# A minibinder against a Marinobacter diguanylate cyclase

The starting design was an 89-residue minibinder that laid helices across its target, a diguanylate cyclase from Marinobacter, and ran its C-terminal strand between strands of the target. All structures and outcomes described here were computed, and no binding was measured.

Target sequence: MFDIDFFKKVNDNHGHLAGDEVIKHTAATAKSNLRQSDSIGRYGGEEFGIILPETDAEGARIICERIRESIEQSIVQTSVAPIQYTVSVGISQLTGSPENHMTWMQQADEALYTAKKGGRNLVVVSE

Starting binder: SPEEREEGLRELFRQAGRTLKRMAEEKIAAGDLSPEEAEAYREIIRAIEDFVSRDLSAEELLKELVKQLQKYARVDGNEARALIFLSLN

Predicted structure:
Amino acid sequence: MFDIDFFKKVNDNHGHLAGDEVIKHTAATAKSNLRQSDSIGRYGGEEFGIILPETDAEGARIICERIRESIEQSIVQTSVAPIQYTVSVGISQLTGSPENHMTWMQQADEALYTAKKGGRNLVVVSE
Amino acid sequence: SPEEREEGLRELFRQAGRTLKRMAEEKIAAGDLSPEEAEAYREIIRAIEDFVSRDLSAEELLKELVKQLQKYARVDGNEARALIFLSLN
């Protein structure tokens, strides 16, 4: 397993304060594209989870592509340097009985991994 | 770390449960429900209060959350829902 290097490079090149500012910008950009019914939370140093009620995989793709594009087109003016970065996104539609399918978290993880291995800066929907 | 991931996801799913509870409460407060609809929302609220307070794993919390999202959608509409993981590149 590899390819967490970009956020690490931000911290290595510009310090942890710049990395924290990038994280803050990521959260703000995602939130600006979400409804009050939606939930977002950070679950890793560089990773976020989002729950979209009443949204199918195509609706989720549209929202996530908007977030991805907004981040790609942004320059974050940190305290130490302007920073440009991208995100990769994995989507799982939460359907069916959990007892008869892979876990929904595993499906979203695999989609995210596919996005990273496919060249990053991508939105992938789990099959 | 795996421990940070687990705790972060547990908090996300609890927060999503609290958001759904608030939405159900707003439906009841609006006051234009049949007795059956109002009871369905009250059952959803009670189920959320129960699972949010318990020491459940992230997977167990998600399973309980999805059950209540499905019940909520059956009262009020669209059963589709998605989980998204996003990582900085």

The binder's strand, Arg81 to Leu88, paired its backbone with the target's around Phe48 to Leu52 on one side and Ser88 to Leu94 on the other. Its first helix crossed target Ser37, Tyr43 and Ile51, and its third lay against target Trp104 and Met105. Each candidate carried one swap in the template, meaning the best design so far, which at first was the starting design.

Candidate 1. The Arg81Met form of the binder was predicted to grip the target about as tightly as the template, which stayed unchanged. At the start of the strand, methionine kept the backbone pairing with target Thr55 and Leu94, gave up arginine's side-chain hydrogen bond to the Leu94 backbone, and reached target Trp104. The positive charge seemed dispensable.

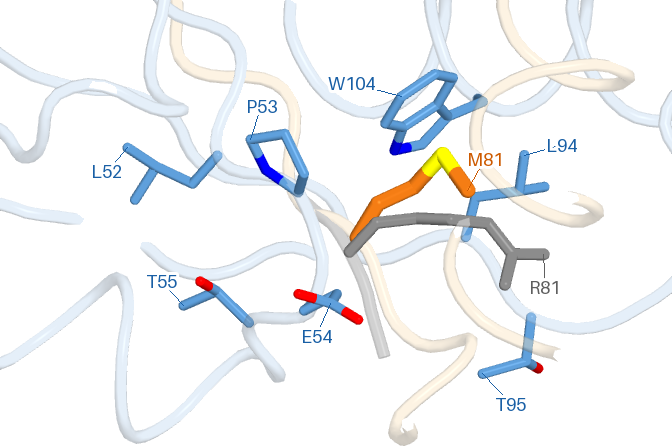
Arg81Met near target Thr55, Leu94 and Trp104, with the old side chain gray, the new one orange and target residues blue. Dashes in these pictures mark polar contacts in a single prediction; some don't hold up in repeat predictions, and the text doesn't count them.

Candidate 2. The modelled interface after Asp76Gln was plausibly less stable, and the swap was dropped. Asp76, in the binder's third helix, had sat near the negative charge of target Glu54, which glutamine only grazed. Removing a repulsion would ordinarily help, so the local contacts did not explain the result. Elsewhere, binder Lys63 lost its salt bridge to target Glu99.

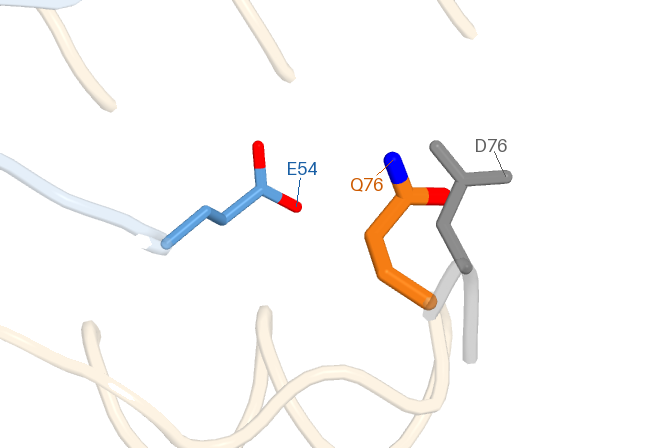
Asp76Gln beside target Glu54.

Candidate 3. In terms of predicted binding, Phe85Leu was a step backward from the template. Midway along the strand, phenylalanine had rested against target Tyr43, Ala108 and Asp109. Leucine kept these neighbours and added target Met105, but a branched aliphatic group probably fitted the space less well than a flat, nonpolar ring.

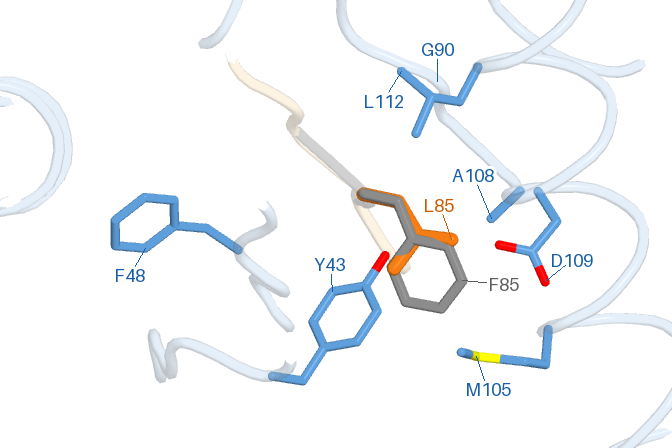
Phe85Leu among target Tyr43, Met105, Ala108 and Asp109.

Candidate 4. In comparison to the template, the binder carrying Lys63Glu showed a computed loss of affinity. From the third helix, lysine had touched target Pro98 and formed a salt bridge with Glu99. Glutamate left both for target His101, suggesting that an acid was poorly suited to a position near Glu99.

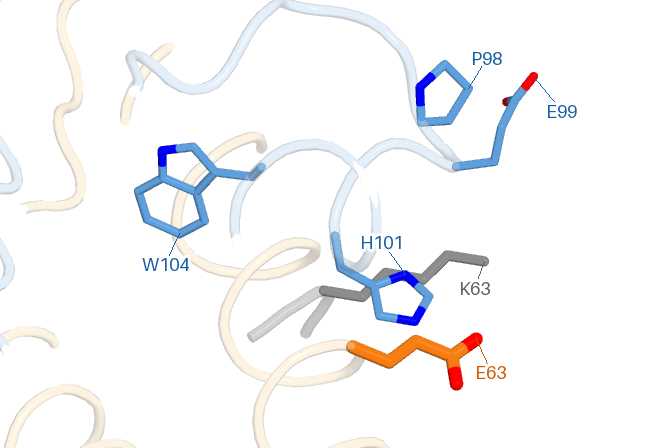
Lys63Glu with target Pro98, Glu99 and His101.

Candidate 5. With Leu9Arg, the binder was expected to bind much less tightly. Arginine kept this first-helix position's contact with target Tyr43 and extended to Met105, while binder Arg5 switched its salt bridge from target Asp109 to Glu47. A charge among largely nonpolar neighbours, one turn from another arginine, was probably costly.

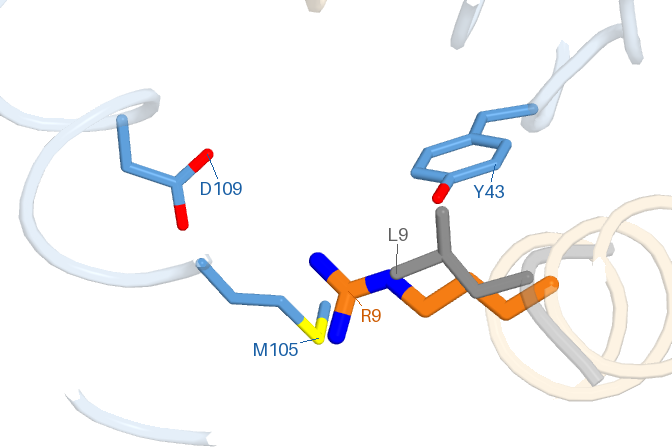
Leu9Arg with target Tyr43, Met105 and Asp109.

Candidate 6. The Leu86Ile swap compromised predicted affinity. In the strand, leucine had paired its backbone with target Phe48 and nestled among Phe48, Val87 and Val89. Isoleucine lost that pairing and lay against target Ile50 and Val89. Because these side chains are isomers, the likely cause was shape, with isoleucine's branch next to the backbone unsettling the strand.

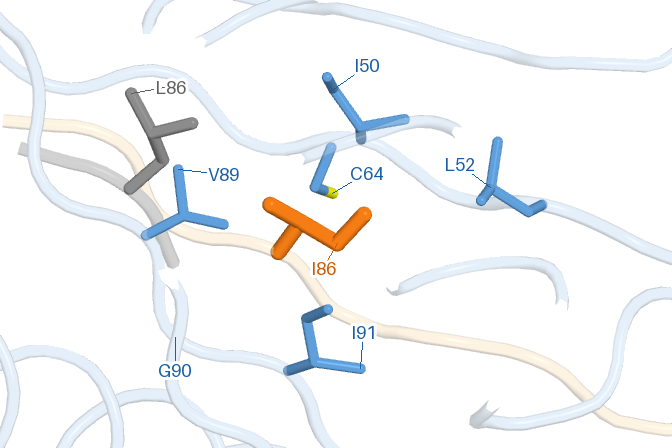
Leu86Ile near target Ile50 and Val89, with the old binder overlaid on the new pose.

Candidate 7. The Ile84Ala form was predicted to grip the target less tightly. Isoleucine had projected from the strand into a hydrophobic cluster of target Ile50, Leu52, Cys64 and Ile91. Alanine preserved the backbone bond to Ile50 but none of this packing, and presumably left the pocket underfilled.

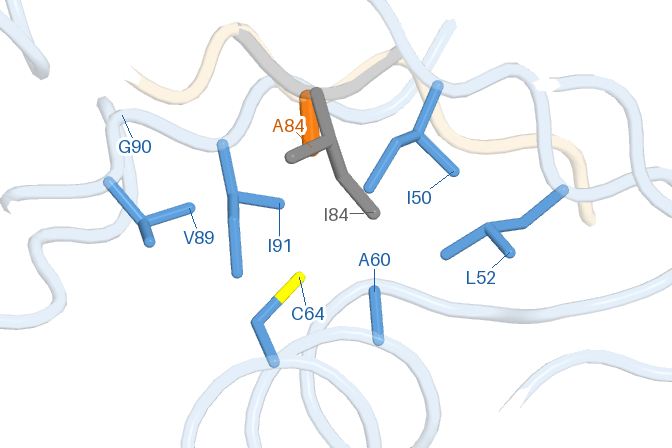
Ile84Ala among target Ile50, Leu52, Cys64 and Ile91.

Candidate 8. The computed interface after Glu59Tyr was plausibly less stable. This third-helix position exchanged contact with target Met105 for Met102. Along the same helix, binder Lys63 lost its bridge to target Glu99 and binder Leu69 left target Pro53. The bulky ring may have shifted the helix, at a cost that new first-helix contacts did not repay.

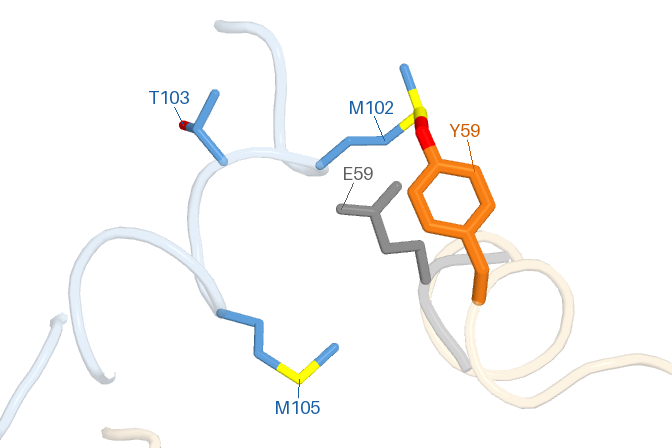
Glu59Tyr beside target Met102 and Met105.

Candidate 9. In terms of predicted binding, Gly8Ala was a large step backward from the template. Glycine in the first helix had only brushed target Arg42 and Tyr43, whereas alanine pressed against Tyr43. As with Leu9Arg, binder Arg5 traded target Asp109 for Glu47. The helix apparently passed too close to the target here to accept even a methyl group.

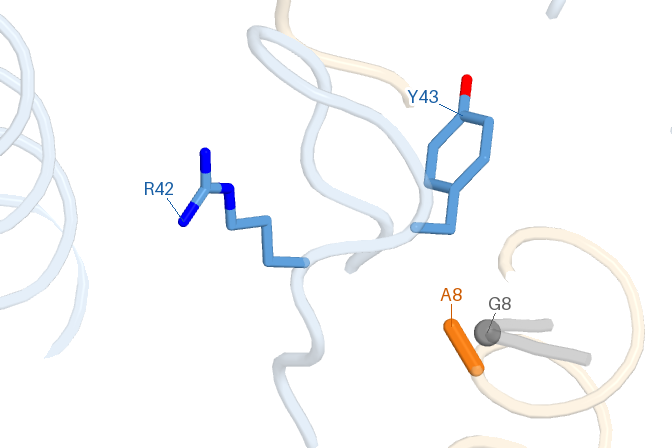
Gly8Ala beside target Arg42 and Tyr43.

Candidate 10. Compared with the template, the binder carrying Ala80Gln showed a large loss of modelled affinity. In the loop before the strand, glutamine retained alanine's contacts with target Glu54, Thr55 and Asp56 and added a hydrogen bond to Gln93. Binder Leu69 left target Pro53, but the contacts gave no clear reason for so large a loss.

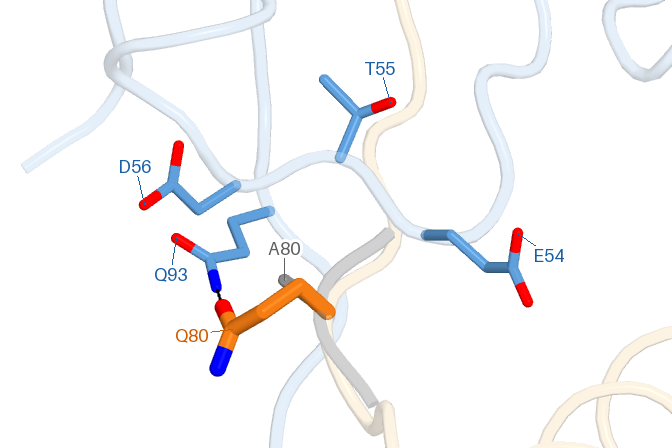
Ala80Gln with target Glu54, Thr55, Asp56 and Gln93.

Candidate 11. With Ile84Arg, the binder was expected to bind far less tightly. Arginine abandoned isoleucine's hydrophobic pocket for target Asp56, Ala57 and Ala60, hydrogen bonding to target Gln93 and the Thr55 backbone. Its own backbone pairing moved from target Ile50 to Leu52, suggesting that the strand slipped out of register to avoid burying a charge.

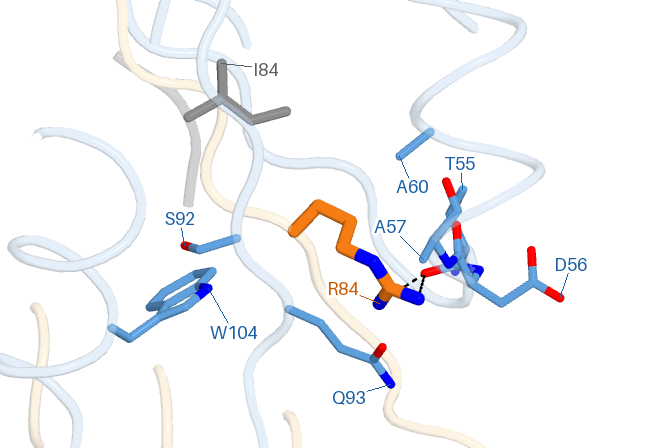
Ile84Arg near target Thr55, Asp56 and Gln93, with the old binder overlaid on the new pose.

Candidate 12. The Phe85Tyr swap lowered predicted affinity. Tyrosine kept this strand position's existing contacts and also reached target Gly49, Met105 and Leu112. Its hydroxyl found no evident hydrogen-bond partner and may have been costly to bury. Taken with Phe85Leu, the result suggested a site that favored both aromatic shape and a nonpolar tip.

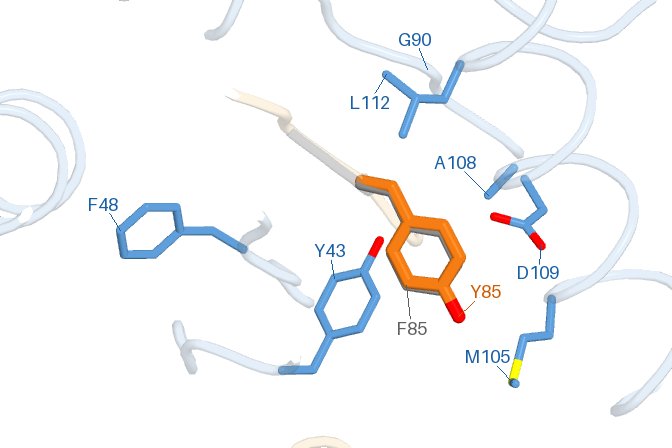
Phe85Tyr among target Tyr43, Met105, Asp109 and Leu112.

Candidate 13. The Phe13Ile form was modelled as gripping the target less tightly. From the first helix, phenylalanine had spanned target Ile51 and Met105, whereas isoleucine made no lasting contact. Although also hydrophobic, it was probably too short to cross the gap.

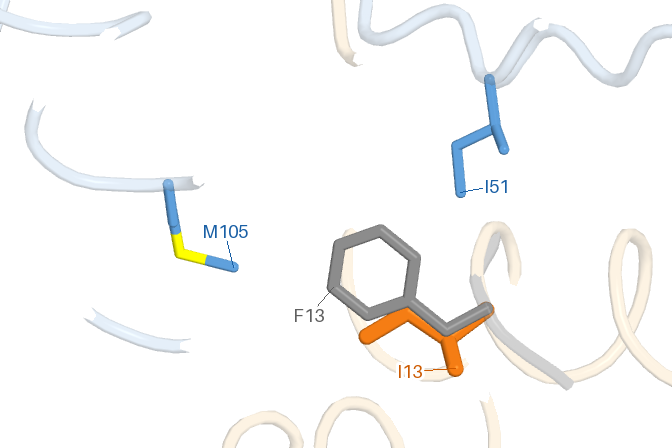
Phe13Ile with target Ile51 and Met105.

Candidate 14. The predicted interface after Ala82Lys was plausibly much less stable. Alanine in the strand had paired its backbone with target Leu52. Lysine paired with target Thr55 instead and leaned on Gln93. The long, charged side chain probably could not be housed without displacing this part of the strand.

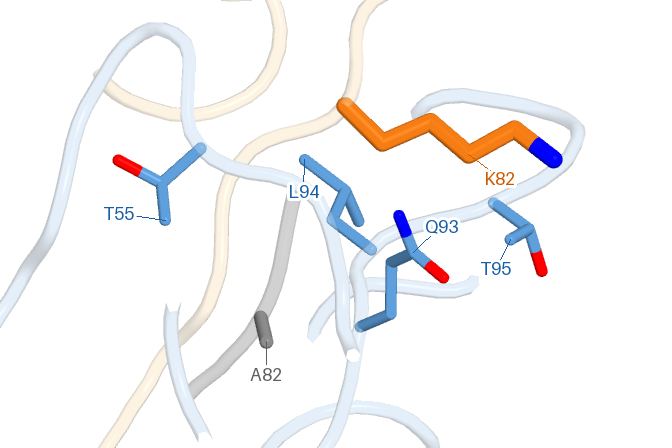
Ala82Lys near target Thr55 and Gln93, with the old binder overlaid on the new pose.

Candidate 15. In terms of predicted binding, Thr19Asn was an improvement, and this candidate became the template. Threonine in the first helix had simply rested on target Ser37. Asparagine kept that contact and added hydrogen bonds to target Ser39 and the Asp38 backbone, so its amide probably suited this polar edge better. Binder Met23 also gained target Pro53 and Glu54. The bridge from binder Lys63 to target Glu99 disappeared, suggesting that it was not essential.

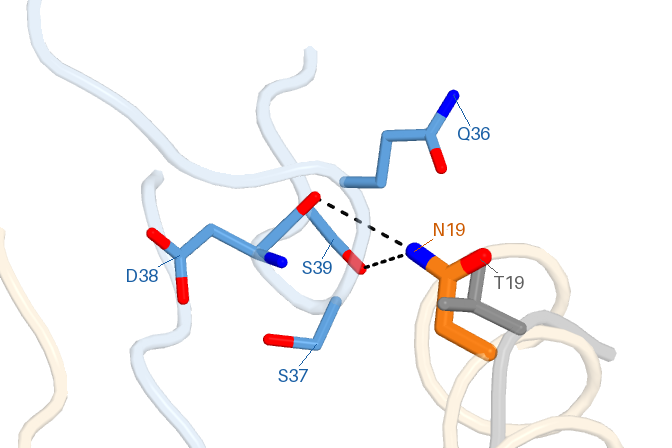
Thr19Asn beside target Ser37, Asp38 and Ser39.

Candidate 16. In comparison to the new template, the binder carrying Leu86Met showed essentially no change in computed affinity, and leucine was retained. In this template, leucine had also contacted the target's N-terminal residues. Methionine lacked those contacts but lay among target Phe48, Val87 and Val89 and kept the Phe48 backbone pairing that isoleucine had lost. The position seemed to accept hydrophobic side chains with no branch next to the backbone.

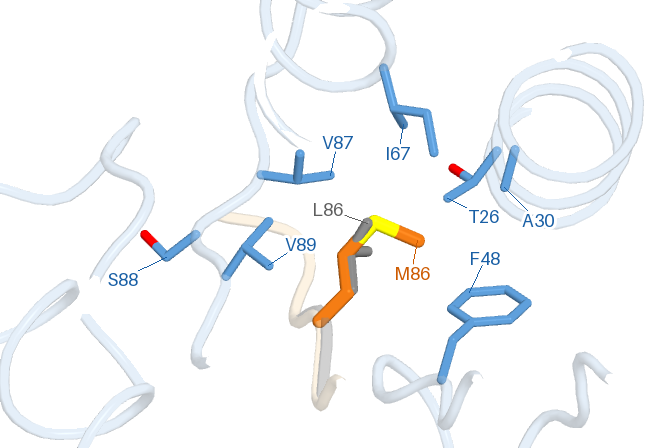
Leu86Met among target Phe48, Val87 and Val89.

Candidate 17. With Arg81Ala, the binder was expected to bind more tightly, and the swap joined Thr19Asn in the template. Alanine gave up arginine's contacts with target Pro53 and Thr55, kept the backbone pairing with Leu94 and touched Trp104. Nearby, binder Gln70 gained target Leu94, and binder Tyr72 and Asn78 met target Glu54, although some loop and strand packing was lost. Since methionine had reached Trp104 without benefit in the earlier template, alanine's small size may have mattered, letting the third helix settle closer.

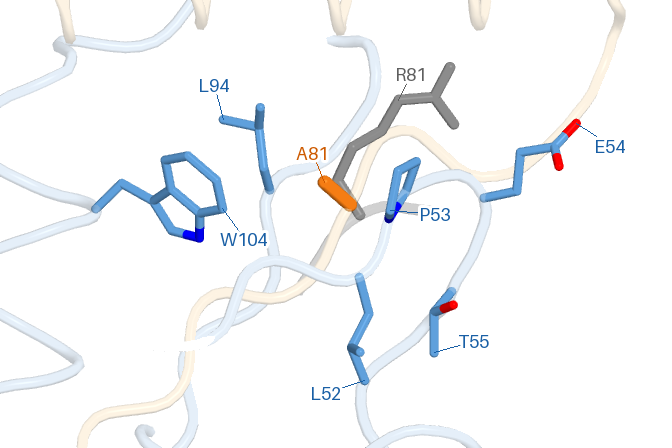
Arg81Ala with target Pro53, Thr55, Leu94 and Trp104.

The best design overall carried Thr19Asn and Arg81Ala. It was predicted to bind far better than the starting design, and its interface was modelled with confidence.

Final binder: SPEEREEGLRELFRQAGRNLKRMAEEKIAAGDLSPEEAEAYREIIRAIEDFVSRDLSAEELLKELVKQLQKYARVDGNEAAALIFLSLN

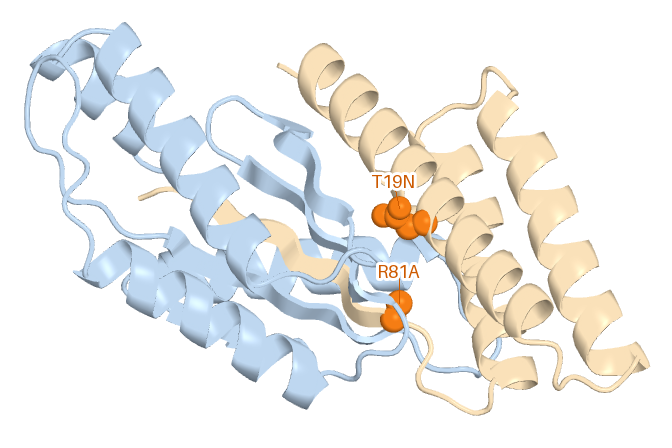
The final complex, with the target pale blue, the binder pale orange, and binder Asn19 and Ala81 side chains as orange spheres.

The predictions favored a binder whose strand paired in register with the target's strands and filled the hydrophobic sites alongside them. That meant isoleucine at binder position 84, phenylalanine at 85, and leucine or methionine at 86. On the first helix, they favored the reach of Phe13 toward target Ile51, a nonpolar Leu9 against target Tyr43, and an amide at 19 to hydrogen bond with target Asp38 and Ser39. Binder Leu12, Leu62, Leu83 and Leu88 supplied further packing but were never varied.

Elsewhere, the predictions favored small residues: glycine at binder position 8 and alanine at 80, 81 and 82. They disfavored added bulk at 8, 80 or 82, arginine at 9 or 84, a truncated side chain at 84 and isoleucine at 86. On the third helix, Glu59, Lys63 and Asp76 each fared better than the one replacement tried. Added contacts alone were a poor guide to predicted binding, which seemed to depend more on whether a side chain fitted without disturbing the strand or helices around it.